# Substitutions in an antibody against Cullin-associated NEDD8-dissociated protein 1

The target is Cullin-associated NEDD8-dissociated protein 1: MASVSYQIANLLEKMTSTDKDFRFMATNDLMSELQKDNIKLDDDSERKVVKMLLKLLEDKNGEVQNLAVKWYTYI

The starting antibody Fv, numbered sequentially along each chain: VH: EVQLVESGGGLVQPGGSLRLSCAASGFTVRDYPIHWVRQAPGKGLEWVGLIRAVIGNTIYDPKFQDRATISADNSKNTAYLQMNSLRAEDTAVYYCARISLFGLAYWGQGTLVTVSS VL: DIQMTQSPSSLSASVGDRVTITCRASRDISKYLNWYQQKPGKAPKVLIYYASKLQEGVPSRFSGSGSGTDYTLTISSLQPEDFATYYCLQIKSAPPTFGQGTKVEIK

Folding the sequences together gives this model.
Amino acid sequence: MASVSYQIANLLEKMTSTDKDFRFMATNDLMSELQKDNIKLDDDSERKVVKMLLKLLEDKNGEVQNLAVKWYTYI
Amino acid sequence: EVQLVESGGGLVQPGGSLRLSCAASGFTVRDYPIHWVRQAPGKGLEWVGLIRAVIGNTIYDPKFQDRATISADNSKNTAYLQMNSLRAEDTAVYYCARISLFGLAYWGQGTLVTVSS
Amino acid sequence: DIQMTQSPSSLSASVGDRVTITCRASRDISKYLNWYQQKPGKAPKVLIYYASKLQEGVPSRFSGSGSGTDYTLTISSLQPEDFATYYCLQIKSAPPTFGQGTKVEIK
Repeated sequence: MASVSYQIANLLEKMTSTDKDFRFMATNDLMSELQKDNIKLDDDSERKVVKMLLKLLEDKNGEVQNLAVKWYTYI
Repeated sequence: EVQLVESGGGLVQPGGSLRLSCAASGFTVRDYPIHWVRQAPGKGLEWVGLIRAVIGNTIYDPKFQDRATISADNSKNTAYLQMNSLRAEDTAVYYCARISLFGLAYWGQGTLVTVSS
Repeated sequence: DIQMTQSPSSLSASVGDRVTITCRASRDISKYLNWYQQKPGKAPKVLIYYASKLQEGVPSRFSGSGSGTDYTLTISSLQPEDFATYYCLQIKSAPPTFGQGTKVEIK
């Protein structure tokens, strides 16, 4: 199994895709990963997740924006 | 290193007002929900409210809605709790905290507010 | 508001005992629950977040479990430094609400 940092980094990279559907899917996949019982974030990984969600609050696609707001208010 | 430091506590007369500060270091106050929690002497923890500055969102426990205001000043990396119309039952240690579902929780040391004649 | 009912309100136990503390939510909180330990005169310290995830630096004798409305904090082998008051906090919906606390006393 890949490390938590590697799994998180891979999803964060996909959230920067130029394709809005990839950004949307990667955001959902990240939140699904974070809900798994065996996943623990270190401080560095949490910081990166928060920064990416903040970036997506200003996404040019409205569905990605709405998803980012949903997840930010849950964390 | 993430730190939260409360200040502004002290002795206040009934009916008075007080503004508490929560100075943060190691992170940006705008980016994370900042919570205020209090604890009366010998009592349990009681949530007061939160601010999510980046989205302009403040939420209060209804019992404080009329007399509490939470704000943030990004240039000072500080959150504030303003309490008005204070009563003896508002005597408590007031904490600020960064609480996150998927991350670490950080609490300040607390600042004591005493409401007494 | 989601009410959190924590039990027991206090308990006494011996070093080495298994201790179980429960929180029940008035409706589903989907594991949005943290456990805190507070020693006299100190700020609360997070032990468990998201119902079951152990905070860094917290001894492995602490564990959390549960889903839906029912959640449990377990101390597998109680140590002298574990006498404290324990609180749950739900963060599923506003306002976040604490349980009443459980005071753990060592015999």

All structures and binding effects described here are predicted, not measured.

## Variant 1: heavy arginine 98 to glutamine, light tyrosine 50 to glycine

Heavy Arg98 forms salt bridges with target Asp43 and Glu46, while light Tyr50 rests against target Gln35. Replacing both is computed to be strongly unfavorable, and no reliable binding arrangement emerges. Lost charge pairing, lost aromatic packing or both could be responsible.

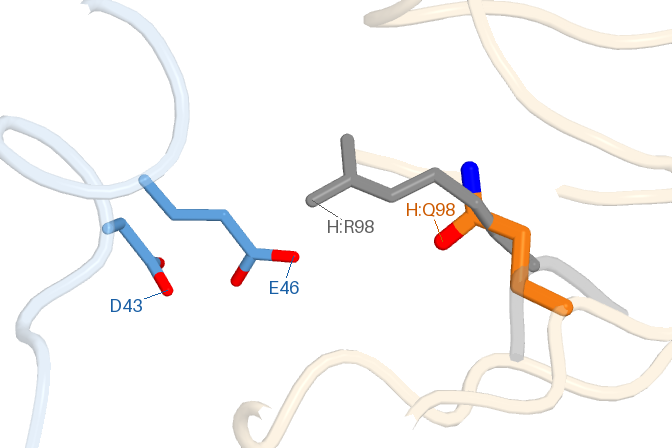
Heavy arginine 98 (gray) to glutamine (orange), with target Asp43 and Glu46 (blue). The close-ups each come from a single predicted structure, whose polar contacts are dashed; the discussion ignores those that don't recur across predictions.

## Variant 2: heavy leucine 104 to arginine, light isoleucine 91 to leucine

Heavy Leu104 lies against target Asp43 and hydrogen-bonds through its backbone to target Glu46; light Ile91 makes no consistent contact. The variant is superior by the score and becomes the incumbent.

Heavy Arg104 only grazes target Glu46, light Leu91 brushes target Tyr74, and the light Leu54 backbone gains a hydrogen bond to target Lys40. Arginine plausibly suits this acidic patch, but neither substitution is tested alone.

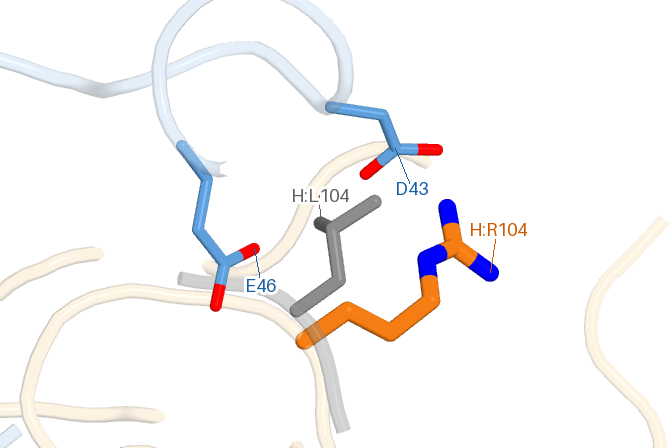
Heavy leucine 104 to arginine, with target Asp43 and Glu46.

## Variant 3: heavy asparagine 57 to arginine, light lysine 92 to leucine

Heavy Asn57 has no stable target partner, and light Lys92 just reaches target Tyr74. Changing them is computed to be unfavorable. The arginine skims target Val69 and Thr73, and the leucine stays marginal, so contacts do not explain the decline.

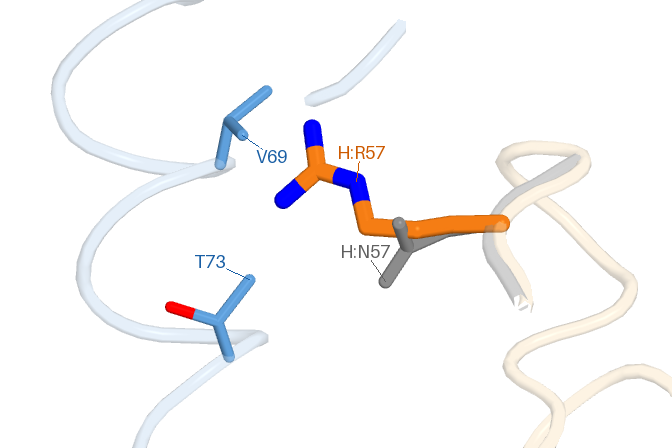
Heavy asparagine 57 to arginine, with target Val69 and Thr73.

## Variant 4: heavy arginine 30 to phenylalanine, heavy phenylalanine 102 to methionine

Heavy Arg30 grazes target Tyr72, while heavy Phe102, in CDR-H3, nestles against target Leu34, Gln35 and Ile75. This pair of substitutions is inferior by the score.

Heavy Phe30 remains peripheral. The methionine keeps target Leu34 but trades Gln35 and Ile75 for Tyr74, and heavy Arg104 approaches the like-charged target Lys40. A flexible chain may fill this site less well than a ring.

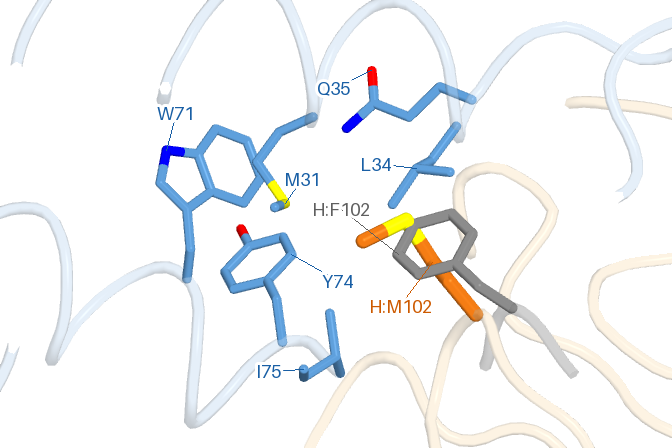
Heavy phenylalanine 102 to methionine, with target Leu34, Gln35, Tyr74 and Ile75.

## Variant 5: heavy aspartate 31 to glutamine, heavy valine 54 to methionine

Heavy Asp31 touches target Leu54 and hydrogen-bonds through its backbone to target Tyr72. Heavy Val54 meets both, plus target Leu57. The substitutions are computed to be unfavorable. Those contacts all persist and heavy Ile55 adds packing against target Tyr72, leaving the cause unclear.

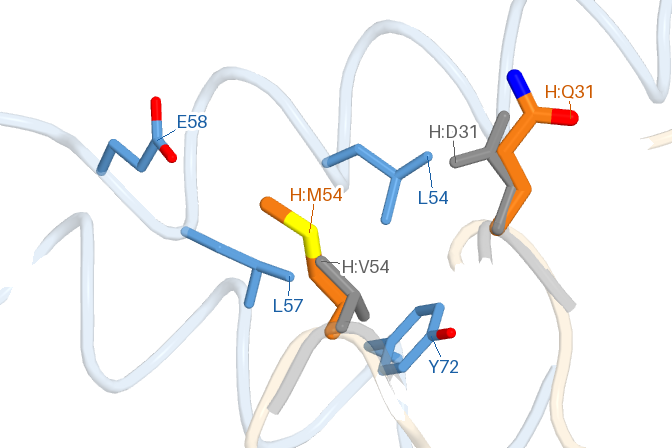
Heavy valine 54 to methionine and aspartate 31 to glutamine, with target Leu54, Leu57 and Tyr72.

## Variant 6: heavy arginine 52 to asparagine, heavy arginine 98 to asparagine, heavy phenylalanine 102 to lysine

Heavy Arg52 lies across target Tyr72 and Thr73, hydrogen-bonding to the latter's backbone. Heavy Arg98 now only brushes target Glu46, and heavy Phe102 meets target Leu34, Gln35 and Ile75.

By the score the variant is far inferior, and it cannot be placed reliably. Putting lysine's charge into a largely nonpolar site is one plausible cost.

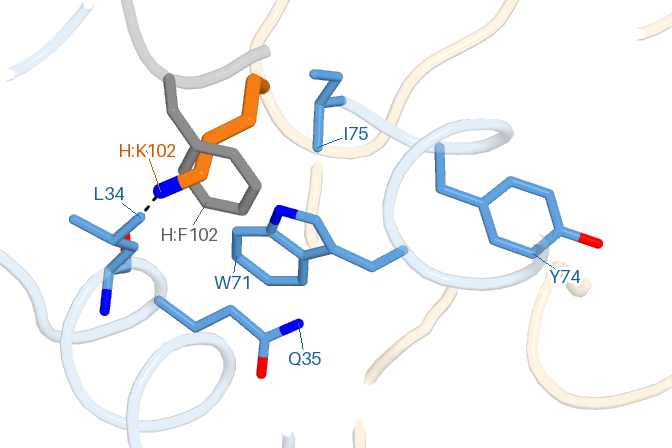
Heavy phenylalanine 102 to lysine, with target Leu34, Gln35 and Ile75.

## Variant 7: heavy arginine 52 to leucine, heavy asparagine 57 to arginine, light lysine 92 to leucine

Heavy Arg52, in CDR-H2, engages target Tyr72 and Thr73, while the other two residues are peripheral. The combination is computed to be strongly favorable, and all three substitutions enter the incumbent.

Heavy Leu52 keeps the packing against target Tyr72 without arginine's hydrogen bond; heavy Arg57 and light Leu92 make little or no contact. Heavy Tyr32 gains packing and a hydrogen bond with target Glu46, whose bond to heavy Ser100 is lost, and heavy Pro33 settles against target Thr73.

Only heavy Leu52 separates this design from variant 3, so it earns the credit in this background. Its compact, nonpolar shape may let neighboring CDR-H1 seat better.

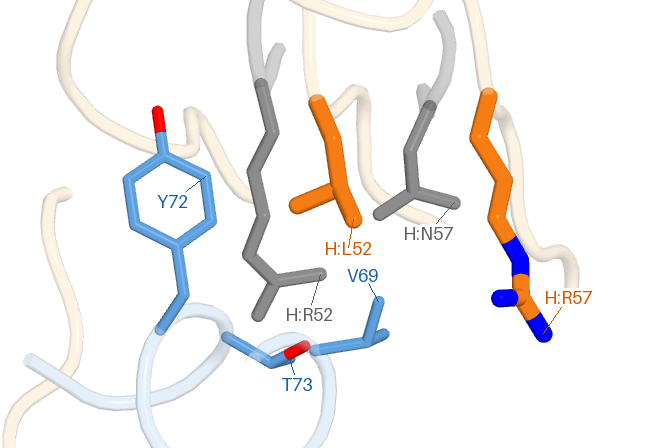
Heavy arginine 52 to leucine and asparagine 57 to arginine, with target Val69, Tyr72 and Thr73.

## Variant 8: heavy arginine 30 to glutamine, heavy proline 33 to phenylalanine, heavy leucine 52 to phenylalanine

All three original residues touch target Tyr72, heavy Arg30 only faintly, and heavy Pro33 also meets target Thr73. The result is far inferior by the score. No dependable complex emerges, perhaps because two new aromatic rings crowd a close-fitting surface.

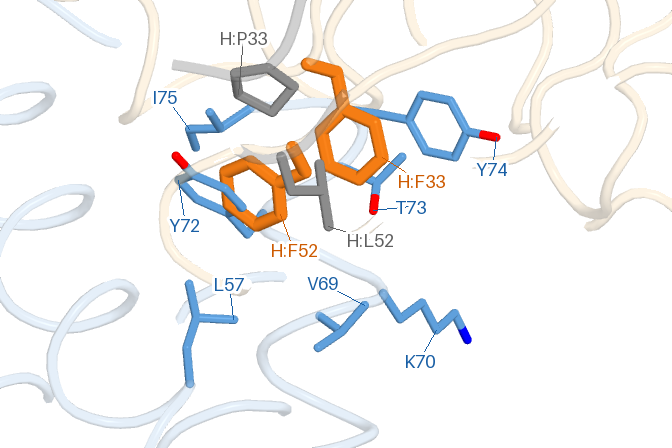
Heavy proline 33 and leucine 52 to phenylalanine, overlaid on the incumbent's pose, with target Tyr72 and Thr73.

## Variant 9: heavy arginine 104 to isoleucine, light tyrosine 32 to leucine

In this incumbent, heavy Arg104 forms salt bridges with target Asp43 and Glu46 and hydrogen-bonds to the target Leu41 backbone. Light Tyr32 leans on target Trp71. Their replacement is computed to be strongly unfavorable.

The isoleucine retains only packing against target Glu46, and the leucine has no lasting contact. Losing charge pairing and aromatic packing may both matter.

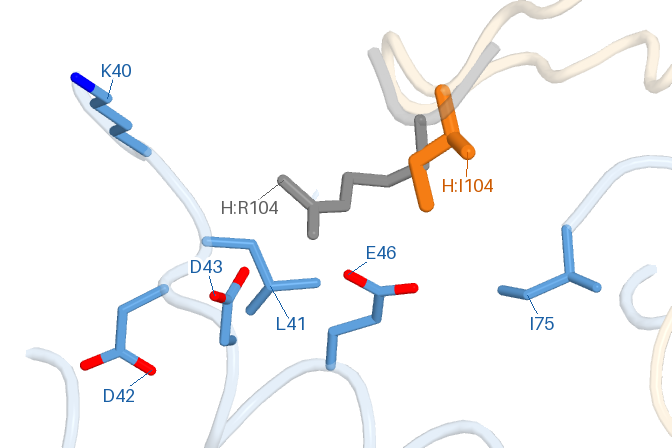
Heavy arginine 104 to isoleucine, with target Leu41, Asp43 and Glu46.

## Variant 10: heavy arginine 98 to tyrosine, heavy arginine 104 to tyrosine, light proline 96 to alanine

Both arginines pair with target Glu46, heavy Arg104 also with target Asp43, and light Pro96 contacts target Tyr74. This variant is far inferior by the score and lacks a trustworthy structure of the complex. Neutral tyrosines probably leave the acidic patch uncompensated.

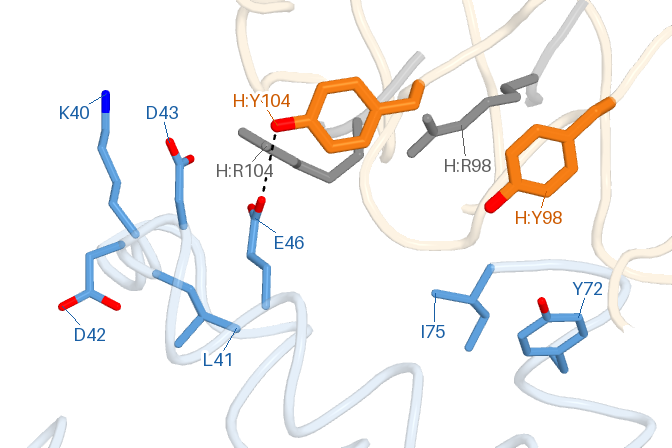
Heavy arginines 104 and 98 to tyrosine, with target Asp43 and Glu46.

## Variant 11: heavy aspartate 31 to tyrosine, heavy tyrosine 32 to lysine

Heavy Asp31 contacts target Leu54 and Tyr72. Heavy Tyr32 lies against target Glu46, Val50 and Ile75, hydrogen-bonding to Glu46 and, through its backbone, Tyr72. The change is computed to be highly unfavorable.

Heavy Tyr31 preserves aspartate's contacts, but the lysine merely grazes target Tyr72, and heavy Arg98 loses its salt bridge. Positive charge near an acid apparently cannot replace a well-seated ring.

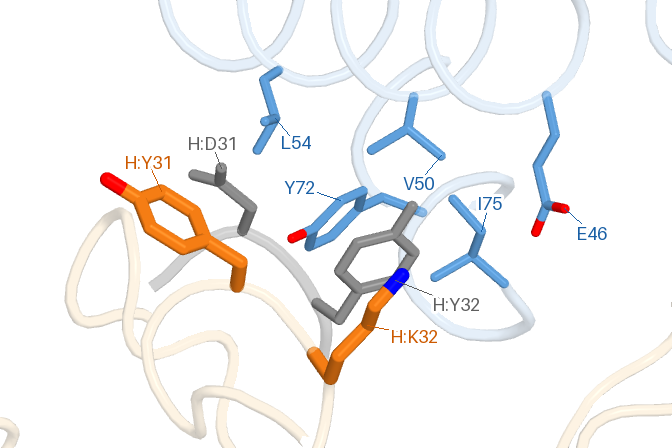
Heavy tyrosine 32 to lysine and aspartate 31 to tyrosine, with target Glu46, Val50, Leu54 and Tyr72.

## Variant 12: heavy leucine 52 to methionine, light leucine 91 to tyrosine

These leucines rest on target Tyr72 and Tyr74, respectively. Exchanging them gives a design far inferior by the score.

Both contacts survive and the methionine adds target Val69 and Thr73, yet heavy Tyr32 loses its hold on target Glu46. The longer side chains may shift how the loops sit.

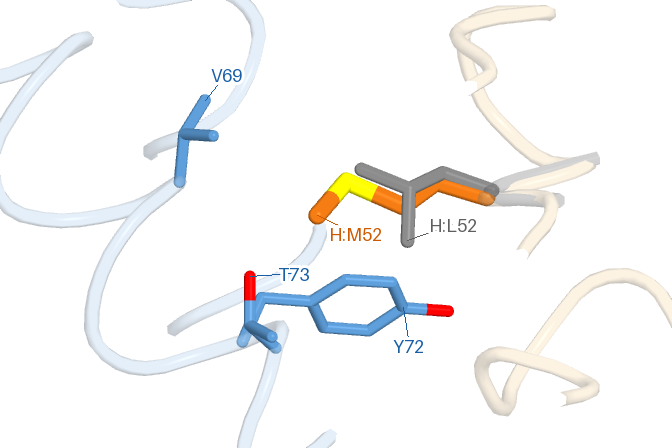
Heavy leucine 52 to methionine, with target Val69, Tyr72 and Thr73.

## Variant 13: heavy proline 33 to tryptophan, heavy valine 54 to isoleucine

Heavy Pro33 fits against target Tyr72 and Thr73, and heavy Val54 against target Leu54 and Tyr72. Enlarging both is computed to be strongly unfavorable, with no reliable placement. As in variant 8, bulk at heavy position 33 is a likely obstacle.

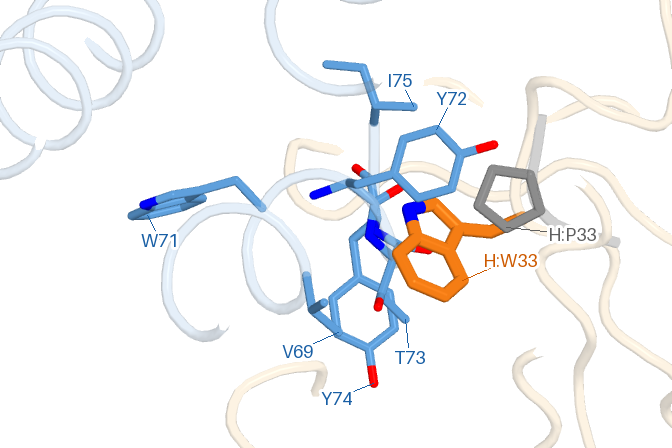
Heavy proline 33 to tryptophan, overlaid on the incumbent's pose, with target Tyr72 and Thr73.

## Variant 14: heavy serine 100 to asparagine, light tyrosine 32 to phenylalanine

Heavy Ser100 hydrogen-bonds to the target Ile75 backbone, and light Tyr32 touches target Trp71. By the score, the variant is far inferior. Its binding geometry is uncertain, so contacts cannot show whether asparagine's size or the missing tyrosine hydroxyl matters.

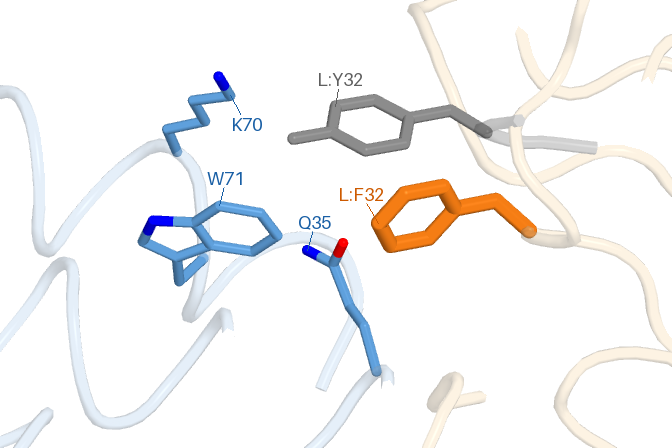
Light tyrosine 32 to phenylalanine, with target Gln35, Lys70 and Trp71.

## Variant 15: heavy leucine 52 to isoleucine, light leucine 91 to tyrosine, light proline 96 to leucine

Heavy Leu52 meets target Tyr72, while both light residues contact target Tyr74. Together the substitutions are computed to be highly unfavorable.

The isoleucine reaches target Tyr72 and Thr73, and the tyrosine keeps target Tyr74, but light Leu96 disengages. Heavy His35 loses its hydrogen bond to target Thr73, and heavy Tyr32 again releases target Glu46. Variant 12 also carries light Tyr91, so heavy position 52 cannot be singled out.

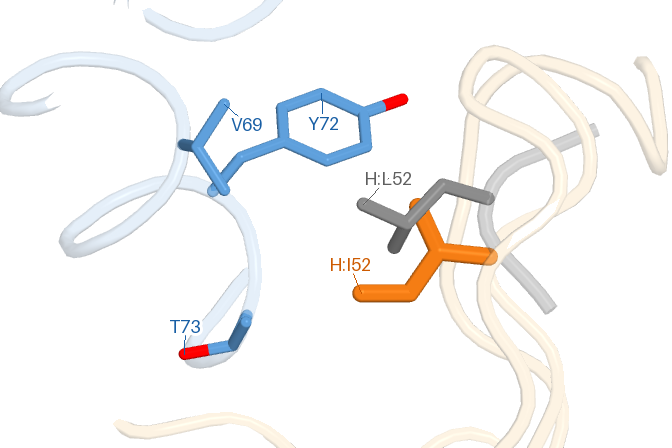
Heavy leucine 52 to isoleucine, with target Val69, Tyr72 and Thr73.

## The resulting design

Variant 7 is the best overall, far superior to the start by the score. It carries heavy Leu52, Arg57 and Arg104 with light Leu91 and Leu92, and its interface is confidently predicted.

Its sequence: VH: EVQLVESGGGLVQPGGSLRLSCAASGFTVRDYPIHWVRQAPGKGLEWVGLILAVIGRTIYDPKFQDRATISADNSKNTAYLQMNSLRAEDTAVYYCARISLFGRAYWGQGTLVTVSS VL: DIQMTQSPSSLSASVGDRVTITCRASRDISKYLNWYQQKPGKAPKVLIYYASKLQEGVPSRFSGSGSGTDYTLTISSLQPEDFATYYCLQLLSAPPTFGQGTKVEIK

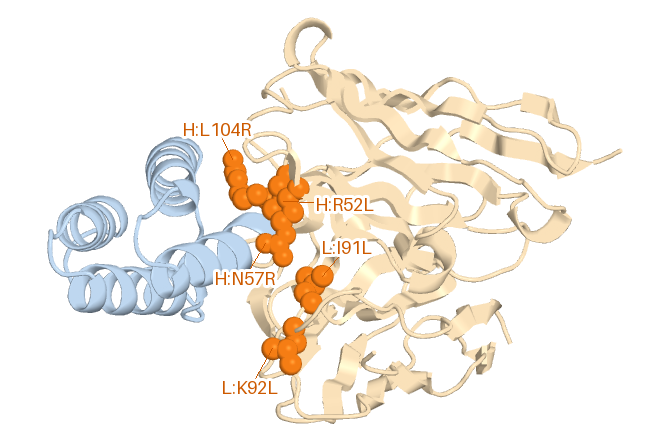
The final complex, with the target pale blue, the binder pale orange and substituted side chains as orange spheres.

## What this target wants from a binder

At target Asp43 and Glu46, the predictions favor arginines at heavy 98 and 104, supported by heavy Tyr32. Around target Tyr72 and Thr73, they favor compact nonpolar residues: heavy Pro33, Val54 and especially Leu52, the only substitution isolated by a comparison.

Aromatic heavy Phe102 covers the largely hydrophobic surface around target Leu34, Trp71 and Ile75, beside the small, hydrogen-bonding heavy Ser100. Nonpolar light Leu91 and Pro96 meet target Tyr74, while light Tyr32 and Tyr50 engage target Trp71 and Gln35.

Judging from combined substitutions, the predictions discourage neutralizing those arginines, replacing the rings at heavy 32 and 102, or adding bulk at heavy 33, heavy 54 or light 91. They favor preserving this fit over simply adding contacts.